Client: The surface in question is a patch of strands, loops and a little helix on a bacterial DUF2442 domain-containing protein. The binder is an antibody Fv, numbered sequentially along each chain.

Target: MATATFEVKTYEIKIARELNASSDGTKLKFPAYILCRGEGYHVVVYVLDDTSPVPANTFIPERKRGTIFVPRWQFEWFVDLLRNETPVYCYLNNDAPNWNALYTGQEPVGEHEL

Starting binder: VH: QVQLQESGPGLVKPSETLSLTCTVSGFSIFFSYFHWVRQAPGKGLEWLGVIFEFGIKSYNTPFTSRLTISVDTSKNQFSLKLSSVTAADTAVYYCAREANVIFSHWGQGTLVTVSS VL: EIVLTQSPDFQSVTPKEKVTITCRASQSVSNYLHWYQQKPDQSPKLLIKHATTLESGIPSRFSGSGSGTDFTLTINSLEAEDAATYYCQQTLDWPVTFGQGTKLEIK

The predicted pose of the binder on its target:
């Protein structure tokens, strides 16, 4: 039902040997994350290690907060986009959160608009 | 099962720094907003601030110069420091977890008394 | 900052009676208004979320109504265990704010 688009104004990358979380009995390992901010929104790109399942993305419109969970092999794609492109935008969708994305051009067309 | 537990000294001298820790079990601090709320004896609830995902904090306006909220991911803990305390800071301090705009879990609270 | 004003501050009530507590917000909070019960030496306990939704495990005698700026908590047949202080809370915007509280005592 709710979607948002914002321009990423700042980003921060943390890389560590191992960061761990437990959510509902599932242990996740994510050696890196990228915190992107702009227009009062923020999104965290969580980079999972090769042994972790990839959780569903989220968007909480009331908090202007999103998540993008990605496998490790996508990490450099996100870093490369942020480092080399301007402007960078973020698309967030609470009905189809797997469409949450960073992008540089036209706004993505949603497949789950019902 | 998710549990939050406040800990720290129950007595703090005036002008010193009040320091409390909330230990979170059964859930990772990476995926939720965590709040501090206090309640002076016989008084109502007062929100102090929130921390989420390392980089975003918001403090209630009267406390912006004295309050620091921080996180220790290796211990799954978040902390409160309130500097330059007076007797007016005597209260029960609660930590709380927010999920989907709801304070879903509260600690049991810890009384901190500011006294000489 | 969104100020929440509860009414009454205190009420002494007879068991089995209907109790109504109001909360007025200084600006619209949509449905991001929640109700808590707090007994002495305990942390607050969530009763009603999003103005009208009963939290799991809370007796059906509790109900909430309203949206925007005017909200009501109702206890339809008061029981002795309902003696407590009740707070409204808004979570739409930071700072998160609470009403000043309503203390219910049993006659």
């Amino acid at each position: 039902m709710a979607t948002a688009t914002f321009e990423v104004k700042t980003y921060e990358i943390k890389i560590a040997r191992e960061l761990n979380a437990s959510s509902d009995g599932t242990k996740l390992k994510f050696p890196a994350y990228i915190l992107c901010r702009g227009e009062g929104y923020h999104v965290v790109v969580y980079v999972l290690d090769d042994t972790s399942p990839v959780p569903a993305n989220t968007f909480i419109p009331e908090r202007k907060r999103g998540t993008i969970f990605v496998p490790r092999w996508q990490f450099e794609w996100f870093v490369d986009l942020l480092r080399n492109e301007t402007p960078v935008y973020c698309y967030l969708n609470n009905d189809a959160p797997n469409w949450n994305a960073l992008y540089t051009g036209q706004e993505p067309v949603g497949e789950h608009e019902l | 099962q998710v549990q939050l537990q406040e800990s720290g000294p129950g007595l703090v001298k005036p002008s010193e720094t009040l320091s409390l820790t909330c230990t979170v079990s059964g859930f990772s601090i990476f995926f939720s907003y965590f709040h501090w709320v206090r309640q002076a004896p016989g008084k109502g609830l007062e929100w102090l601030g929130v921390i989420f995902e390392f980089g975003i904090k918001s403090y209630n306006t009267p406390f912006t110069s004295r309050l620091t909220i921080s996180v220790d991911t290796s211990k799954n803990q978040f902390s409160l420091k309130l500097s330059s305390v007076t007797a007016a800071d005597t209260a029960v301090y609660y930590c709380a977890r927010e999920a989907n705009v709801i304070f879903s879990h509260w600690g049991q609270g810890t009384l901190v008394t500011v006294s000489s | 900052e969104i100020v929440l004003t509860q009414s009454p501050d205190f009420q002494s009530v007879t068991p089995k009676e209907k109790v109504t507590i109001t909360c007025r917000a200084s600006q619209s909070v949509s449905n991001y208004l929640h109700w808590y019960q707090q007994k002495p030496d305990q942390s607050p306990k969530l009763l009603i979320k999003h103005a009208t939704t009963l939290e799991s495990g809370i007796p059906s005698r509790f109900s909430g109504s309203g949206s925007g700026t005017d909200f009501t908590l109702t206890i339809n047949s008061l029981e002795a265990e309902d003696a407590a202080t009740y707070y409204c809370q808004q979570t739409l915007d930071w700072p998160v704010t609470f009403g000043q509280g309503t203390k219910l005592e049993i006659k």

Consultant: A structure prediction model supplies every structure and outcome here, so none is a measurement.

Client: What does heavy glycine 55 to threonine do?

Consultant: The starting binder has no reliable pose, so its contacts are unknown. This substitution is expected to hurt, with no structural explanation available.

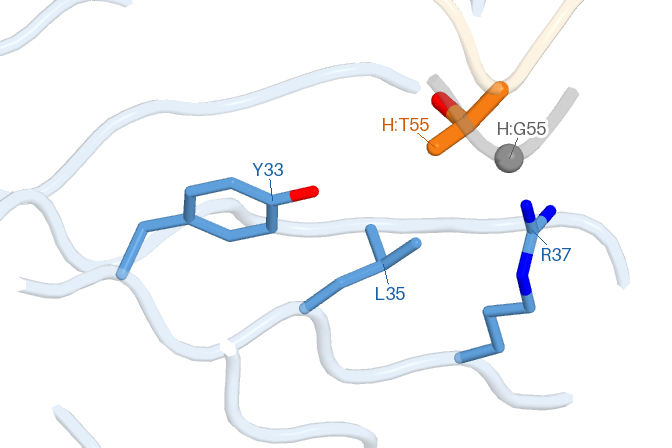
Heavy glycine 55 to threonine near target Tyr33, Leu35 and Arg37, with old in gray, new in orange and the target in blue. These views use one predicted model apiece and draw its polar contacts as dashes; some don't hold up in repeat predictions, and the text doesn't count them.

Client: Heavy glutamate 53 to aspartate, with light tryptophan 94 to tyrosine?

Consultant: Predicted binding is weaker, and the pose stays uncertain.

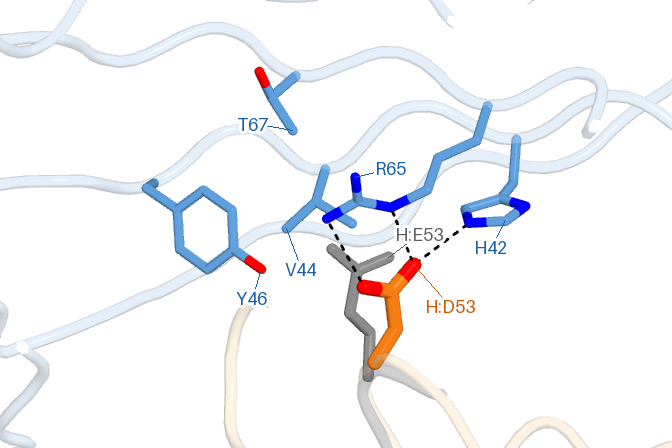
Heavy glutamate 53 to aspartate near target His42, Val44 and Arg65.

Client: Heavy phenylalanine 31 to tryptophan, with heavy glutamate 53 to asparagine?

Consultant: The pair is predicted to destabilize the complex. It enlarges a ring and removes a charge, but neither can be singled out.

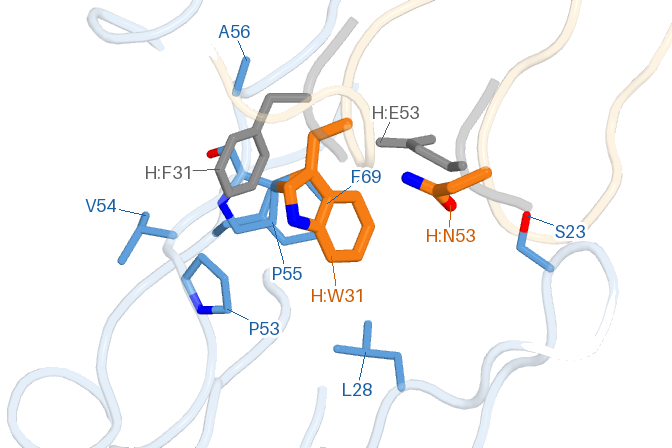
Heavy phenylalanine 31 to tryptophan and glutamate 53 to asparagine, overlaid near target Leu28 and Phe69.

Client: Heavy valine 101 to arginine?

Consultant: This long, positive side chain is expected to hurt, again without interpretable contacts.

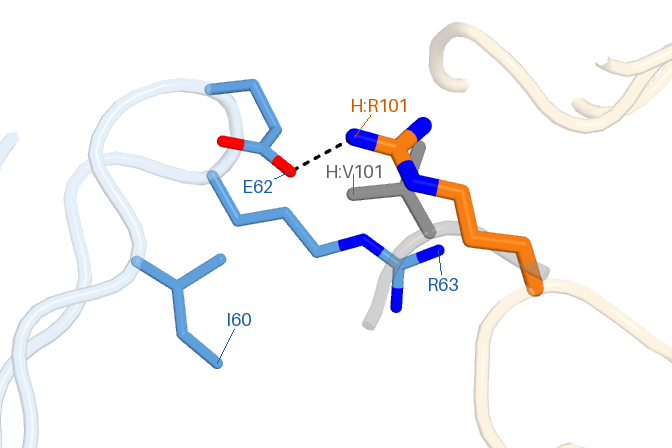
Heavy valine 101 to arginine near target Glu62 and Arg63.

Client: Heavy phenylalanine 54 to arginine, with heavy isoleucine 56 to leucine?

Consultant: Predicted binding is weaker, and no dependable pose shows why.

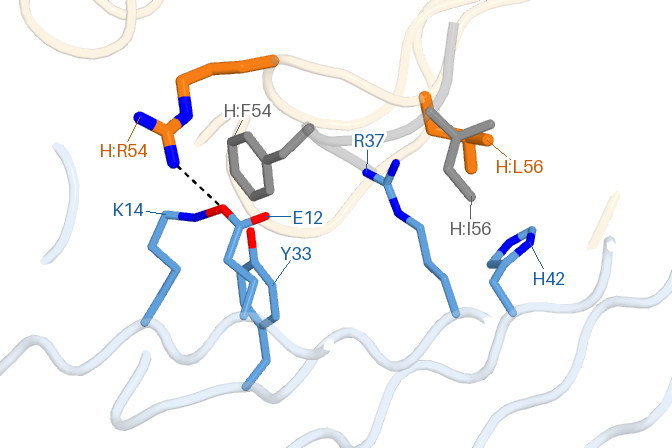
Heavy phenylalanine 54 to arginine and isoleucine 56 to leucine near target Tyr33 and Arg37.

Client: Heavy serine 28 to valine, phenylalanine 30 to tryptophan and phenylalanine 52 to tyrosine?

Consultant: Together they are expected to hurt, with placement still unresolved. The starting binder remains the current lead.

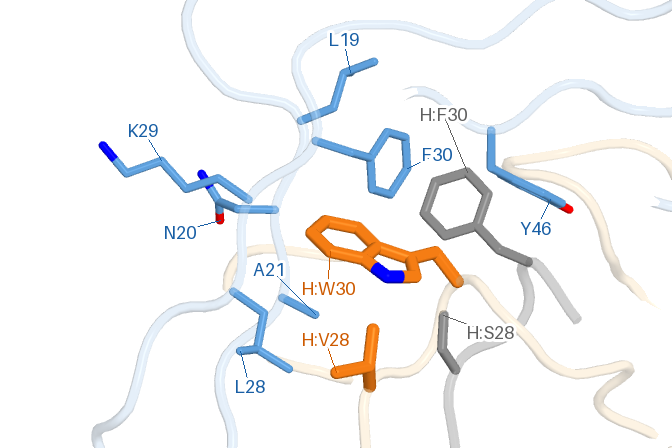
Heavy serine 28 to valine and phenylalanine 30 to tryptophan near target Asn20 and Phe30.

Client: Heavy tyrosine 33 to leucine, heavy glutamate 53 to aspartate and light tryptophan 94 to tyrosine?

Consultant: This variant is predicted to stabilize the complex and becomes the current lead. A clear pose appears, with heavy Leu33 against target Arg63 and Arg65. Heavy Asp53 forms a salt bridge with target Arg65, hydrogen-bonds to His42 and touches Val44. Light Tyr94 hydrogen-bonds to target Arg63.

The other two substitutions are unfavorable without Leu33, so leucine makes the difference in this combination, perhaps by leaving the arginines more room.

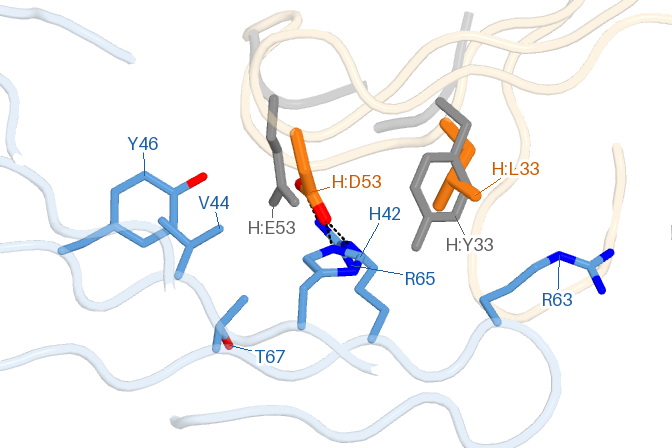
Heavy tyrosine 33 to leucine and glutamate 53 to aspartate near target His42, Arg63 and Arg65.

Client: Heavy valine 101 to leucine, with light asparagine 31 to lysine?

Consultant: Heavy Val101 rests against target Glu62, while light Asn31 has no consistent contact. Predicted binding is stronger, and both substitutions carry forward. Leu101 also reaches target Arg63, whereas Lys31 finds no steady partner. Longer, uncharged reach may explain the gain, though it is not isolated. Meanwhile, heavy Ser28 loses a backbone hydrogen bond to target Ser22, and heavy Leu33 slips off target Arg65.

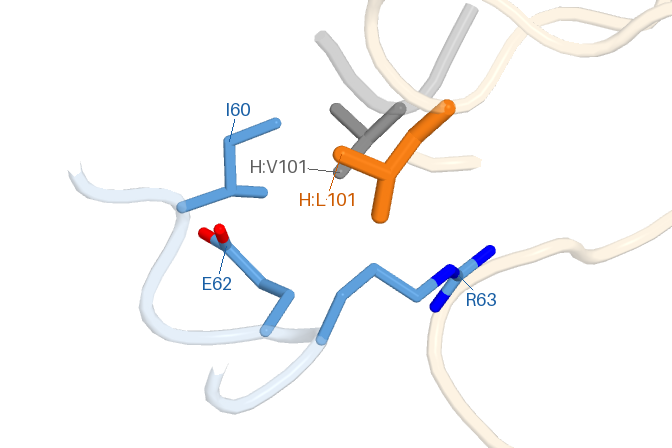
Heavy valine 101 to leucine near target Glu62 and Arg63.

Client: Heavy leucine 33 to tyrosine, with light threonine 91 to arginine and light tyrosine 94 to threonine?

Consultant: All three existing residues contact target Arg63, Thr91 through its backbone. The variant is predicted to destabilize the complex greatly, and the pose becomes unreliable. Disrupting that arginine's surroundings while adding positive charge is a plausible cause.

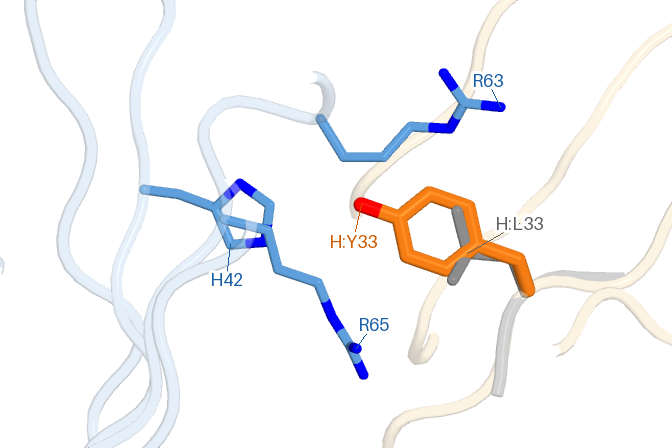
Heavy leucine 33 to tyrosine, overlaid near target Arg63 and Arg65.

Client: Heavy aspartate 53 to tyrosine?

Consultant: Asp53 engages target His42, Val44 and Arg65. Predicted binding is far weaker, with no trustworthy pose. A bulky neutral ring cannot keep the salt bridge and probably crowds the site.

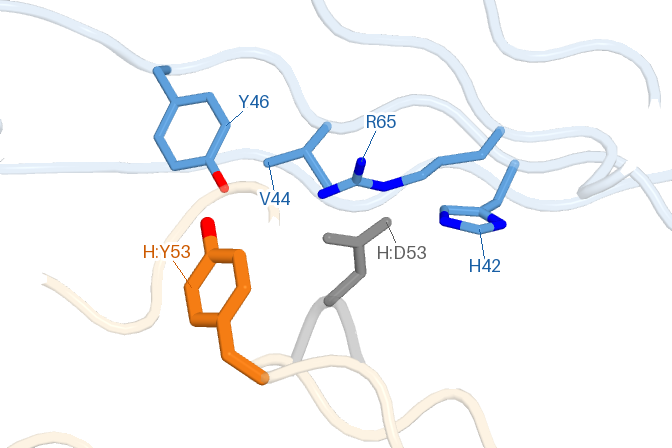
Heavy aspartate 53 to tyrosine, overlaid near target His42 and Arg65.

Client: Heavy glycine 55 to serine?

Consultant: Gly55 only grazes target Arg37. Serine is expected to help and joins the current lead. It hydrogen-bonds to target Glu12 and Arg37, and heavy Ile56 gains contact with target Leu35. A small hydroxyl seems to suit this polar spot. Threonine's earlier result may reflect its extra methyl or the different background.

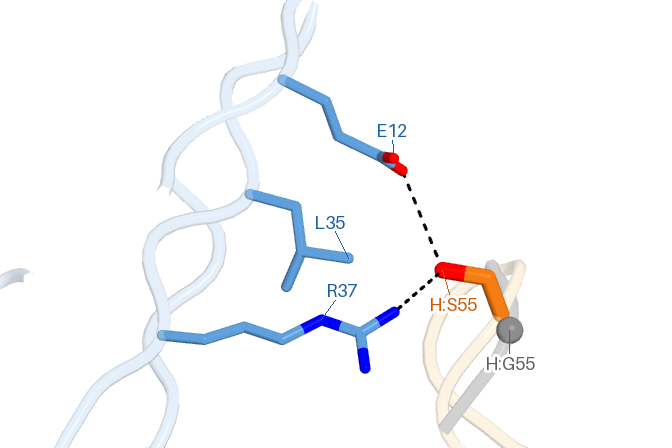
Heavy glycine 55 to serine near target Glu12, Leu35 and Arg37.

Client: Heavy phenylalanine 30 to isoleucine, with heavy phenylalanine 52 to tyrosine?

Consultant: Heavy Phe30 touches target Asn20, Ala21 and Phe30, and its backbone bonds to target Tyr46. Heavy Phe52 lies against target His42 and Arg65. The pair is predicted to stabilize the complex and is kept.

Those contacts persist except with target Ala21, which heavy Ser28 and Phe31 also leave. Heavy Phe27 and Ser28 gain hydrogen bonds to target Asp24. The smaller Ile30 may let its loop resettle, though Tyr52 could also contribute.

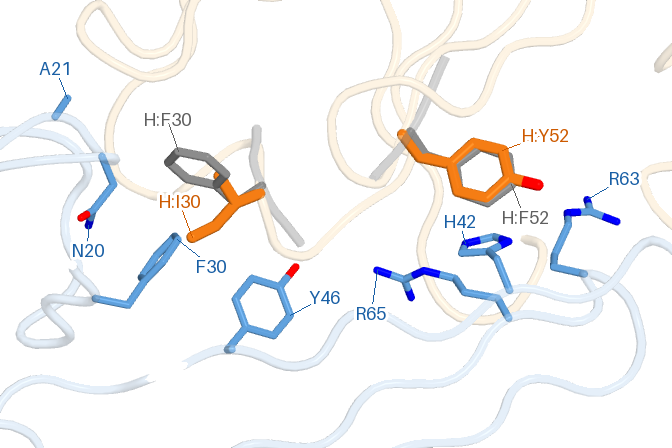
Heavy phenylalanine 30 to isoleucine and phenylalanine 52 to tyrosine near target Phe30, His42 and Arg65.

Client: Heavy isoleucine 30 to valine?

Consultant: Ile30 contacts target Asn20, Phe30 and Tyr46. Predicted binding is about the same, so isoleucine stays. Valine loses target Asn20, and heavy Ser28 loses target Thr26, suggesting that neither contact is essential.

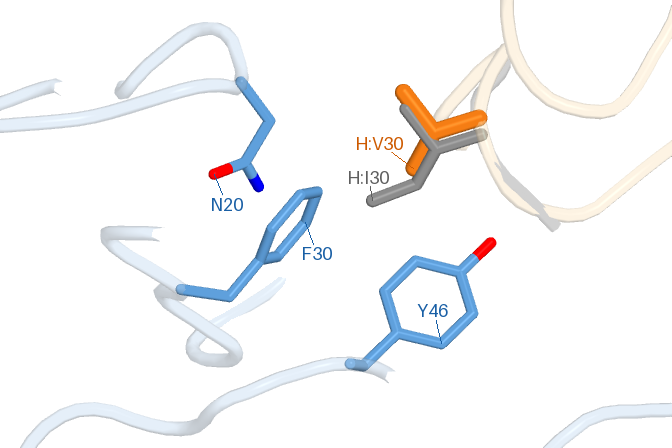
Heavy isoleucine 30 to valine near target Asn20, Phe30 and Tyr46.

Client: Heavy serine 32 to tryptophan, with heavy serine 104 to aspartate?

Consultant: Ser32 brushes target Arg65, and Ser104 has no regular partner. Little change is expected, and the current lead stands. Neither new residue engages further. Heavy Ser28 and Ile30 gain packing around target Ala21, possibly offsetting the loss of the hydrogen bonds to target Asp24.

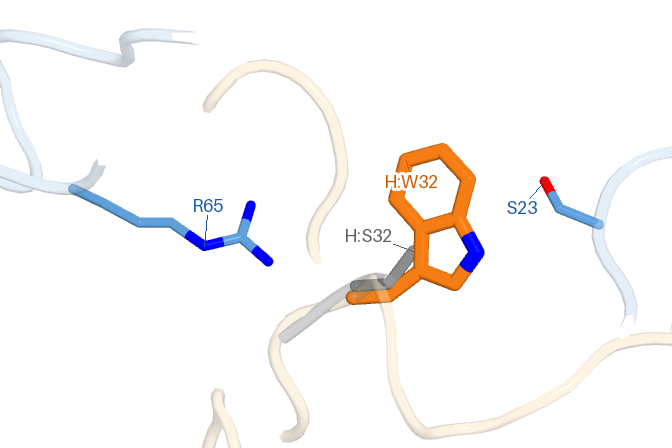
Heavy serine 32 to tryptophan near target Ser23 and Arg65.

Client: Heavy phenylalanine 27 to leucine, with heavy aspartate 53 to lysine?

Consultant: Phe27 bonds backbone to backbone with target Asp24, and Asp53 pairs with target Arg65. This variant is expected to hurt badly and has no settled pose. Lysine probably repels that arginine, although Leu27 may share the blame.

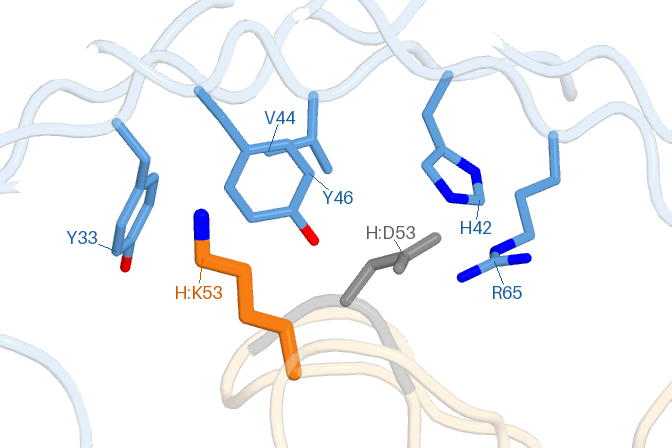
Heavy aspartate 53 to lysine, overlaid near target His42 and Arg65.

Client: Heavy leucine 33 to tyrosine, aspartate 53 to glutamate and serine 55 to glycine?

Consultant: In the current lead, Leu33 again touches both target arginines and Asp53 keeps its partners, but Ser55 only skims target Glu12 and Leu35. Predicted binding is far weaker.

Tyr33 still meets both arginines, and Glu53 keeps the salt bridge while bonding to target His42 and Tyr46. Gly55 makes no lasting contact, and the bonds to target Asp24 vanish. The larger side chains may displace the binder, but the contacts only partly explain so large a drop.

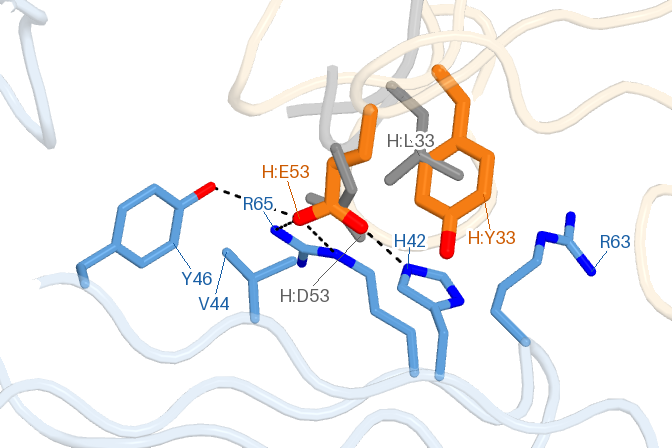
Heavy leucine 33 to tyrosine and aspartate 53 to glutamate near target His42, Arg63 and Arg65.

Client: Heavy leucine 33 to isoleucine, with light tyrosine 32 to phenylalanine?

Consultant: Leu33 lies against target Arg63 and Arg65, and light Tyr32 hydrogen-bonds to target Glu62. The pair is predicted to destabilize the complex. Both positions keep their packing, but Phe32 lacks the bonding hydroxyl, and the heavy chain's bonds to target Asp24 disappear. Either loss could matter.

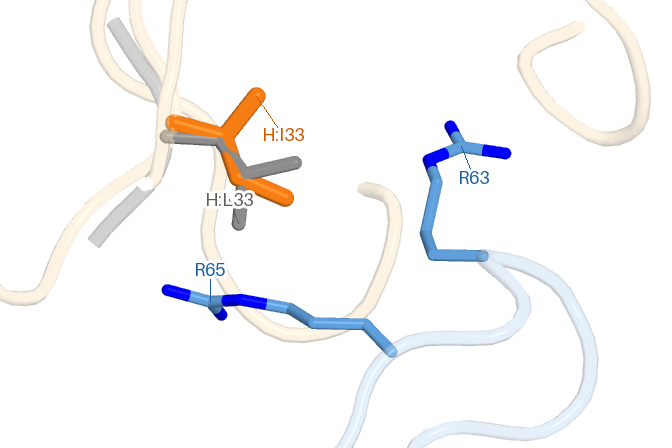
Heavy leucine 33 to isoleucine near target Arg63 and Arg65.

Client: Which design comes out best?

Consultant: The one with heavy Ile30, Leu33, Tyr52, Asp53, Ser55 and Leu101, plus light Lys31 and Tyr94. Its predicted binding is far stronger than the starting binder's, with a confidently modelled interface.

Final binder: VH: QVQLQESGPGLVKPSETLSLTCTVSGFSIIFSLFHWVRQAPGKGLEWLGVIYDFSIKSYNTPFTSRLTISVDTSKNQFSLKLSSVTAADTAVYYCAREANLIFSHWGQGTLVTVSS VL: EIVLTQSPDFQSVTPKEKVTITCRASQSVSKYLHWYQQKPDQSPKLLIKHATTLESGIPSRFSGSGSGTDFTLTINSLEAEDAATYYCQQTLDYPVTFGQGTKLEIK

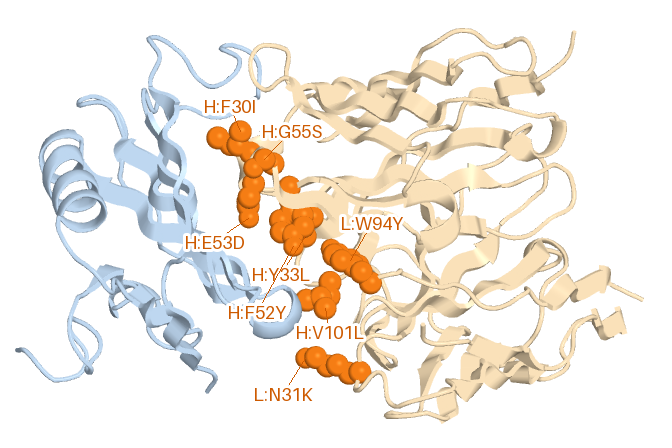
The final complex, with the target pale blue, the binder pale orange and substituted side chains as orange spheres.

Client: What does this target want from a binder?

Consultant: The predictions favor surrounding its two arginines. Target Arg65 suits a short acid at heavy 53, with leucine at heavy 33 and an aromatic ring at heavy 52. Target Arg63 takes a salt bridge from heavy Glu98, packing from heavy Leu33 and Leu101, and hydrogen bonds from light Tyr94 and the backbone of light 91 and 92.

Around that core, heavy Phe31 and Phe54 cover the hydrophobic patch at target Tyr46, and either isoleucine or valine serves at heavy 30. Serine is favored at heavy 55, and the light Tyr32 hydroxyl may be worth keeping.

The predictions argue against a bulky ring at heavy 53 and, from combined substitutions only, against tyrosine at heavy 33 or positive charge at heavy 53 or light 91.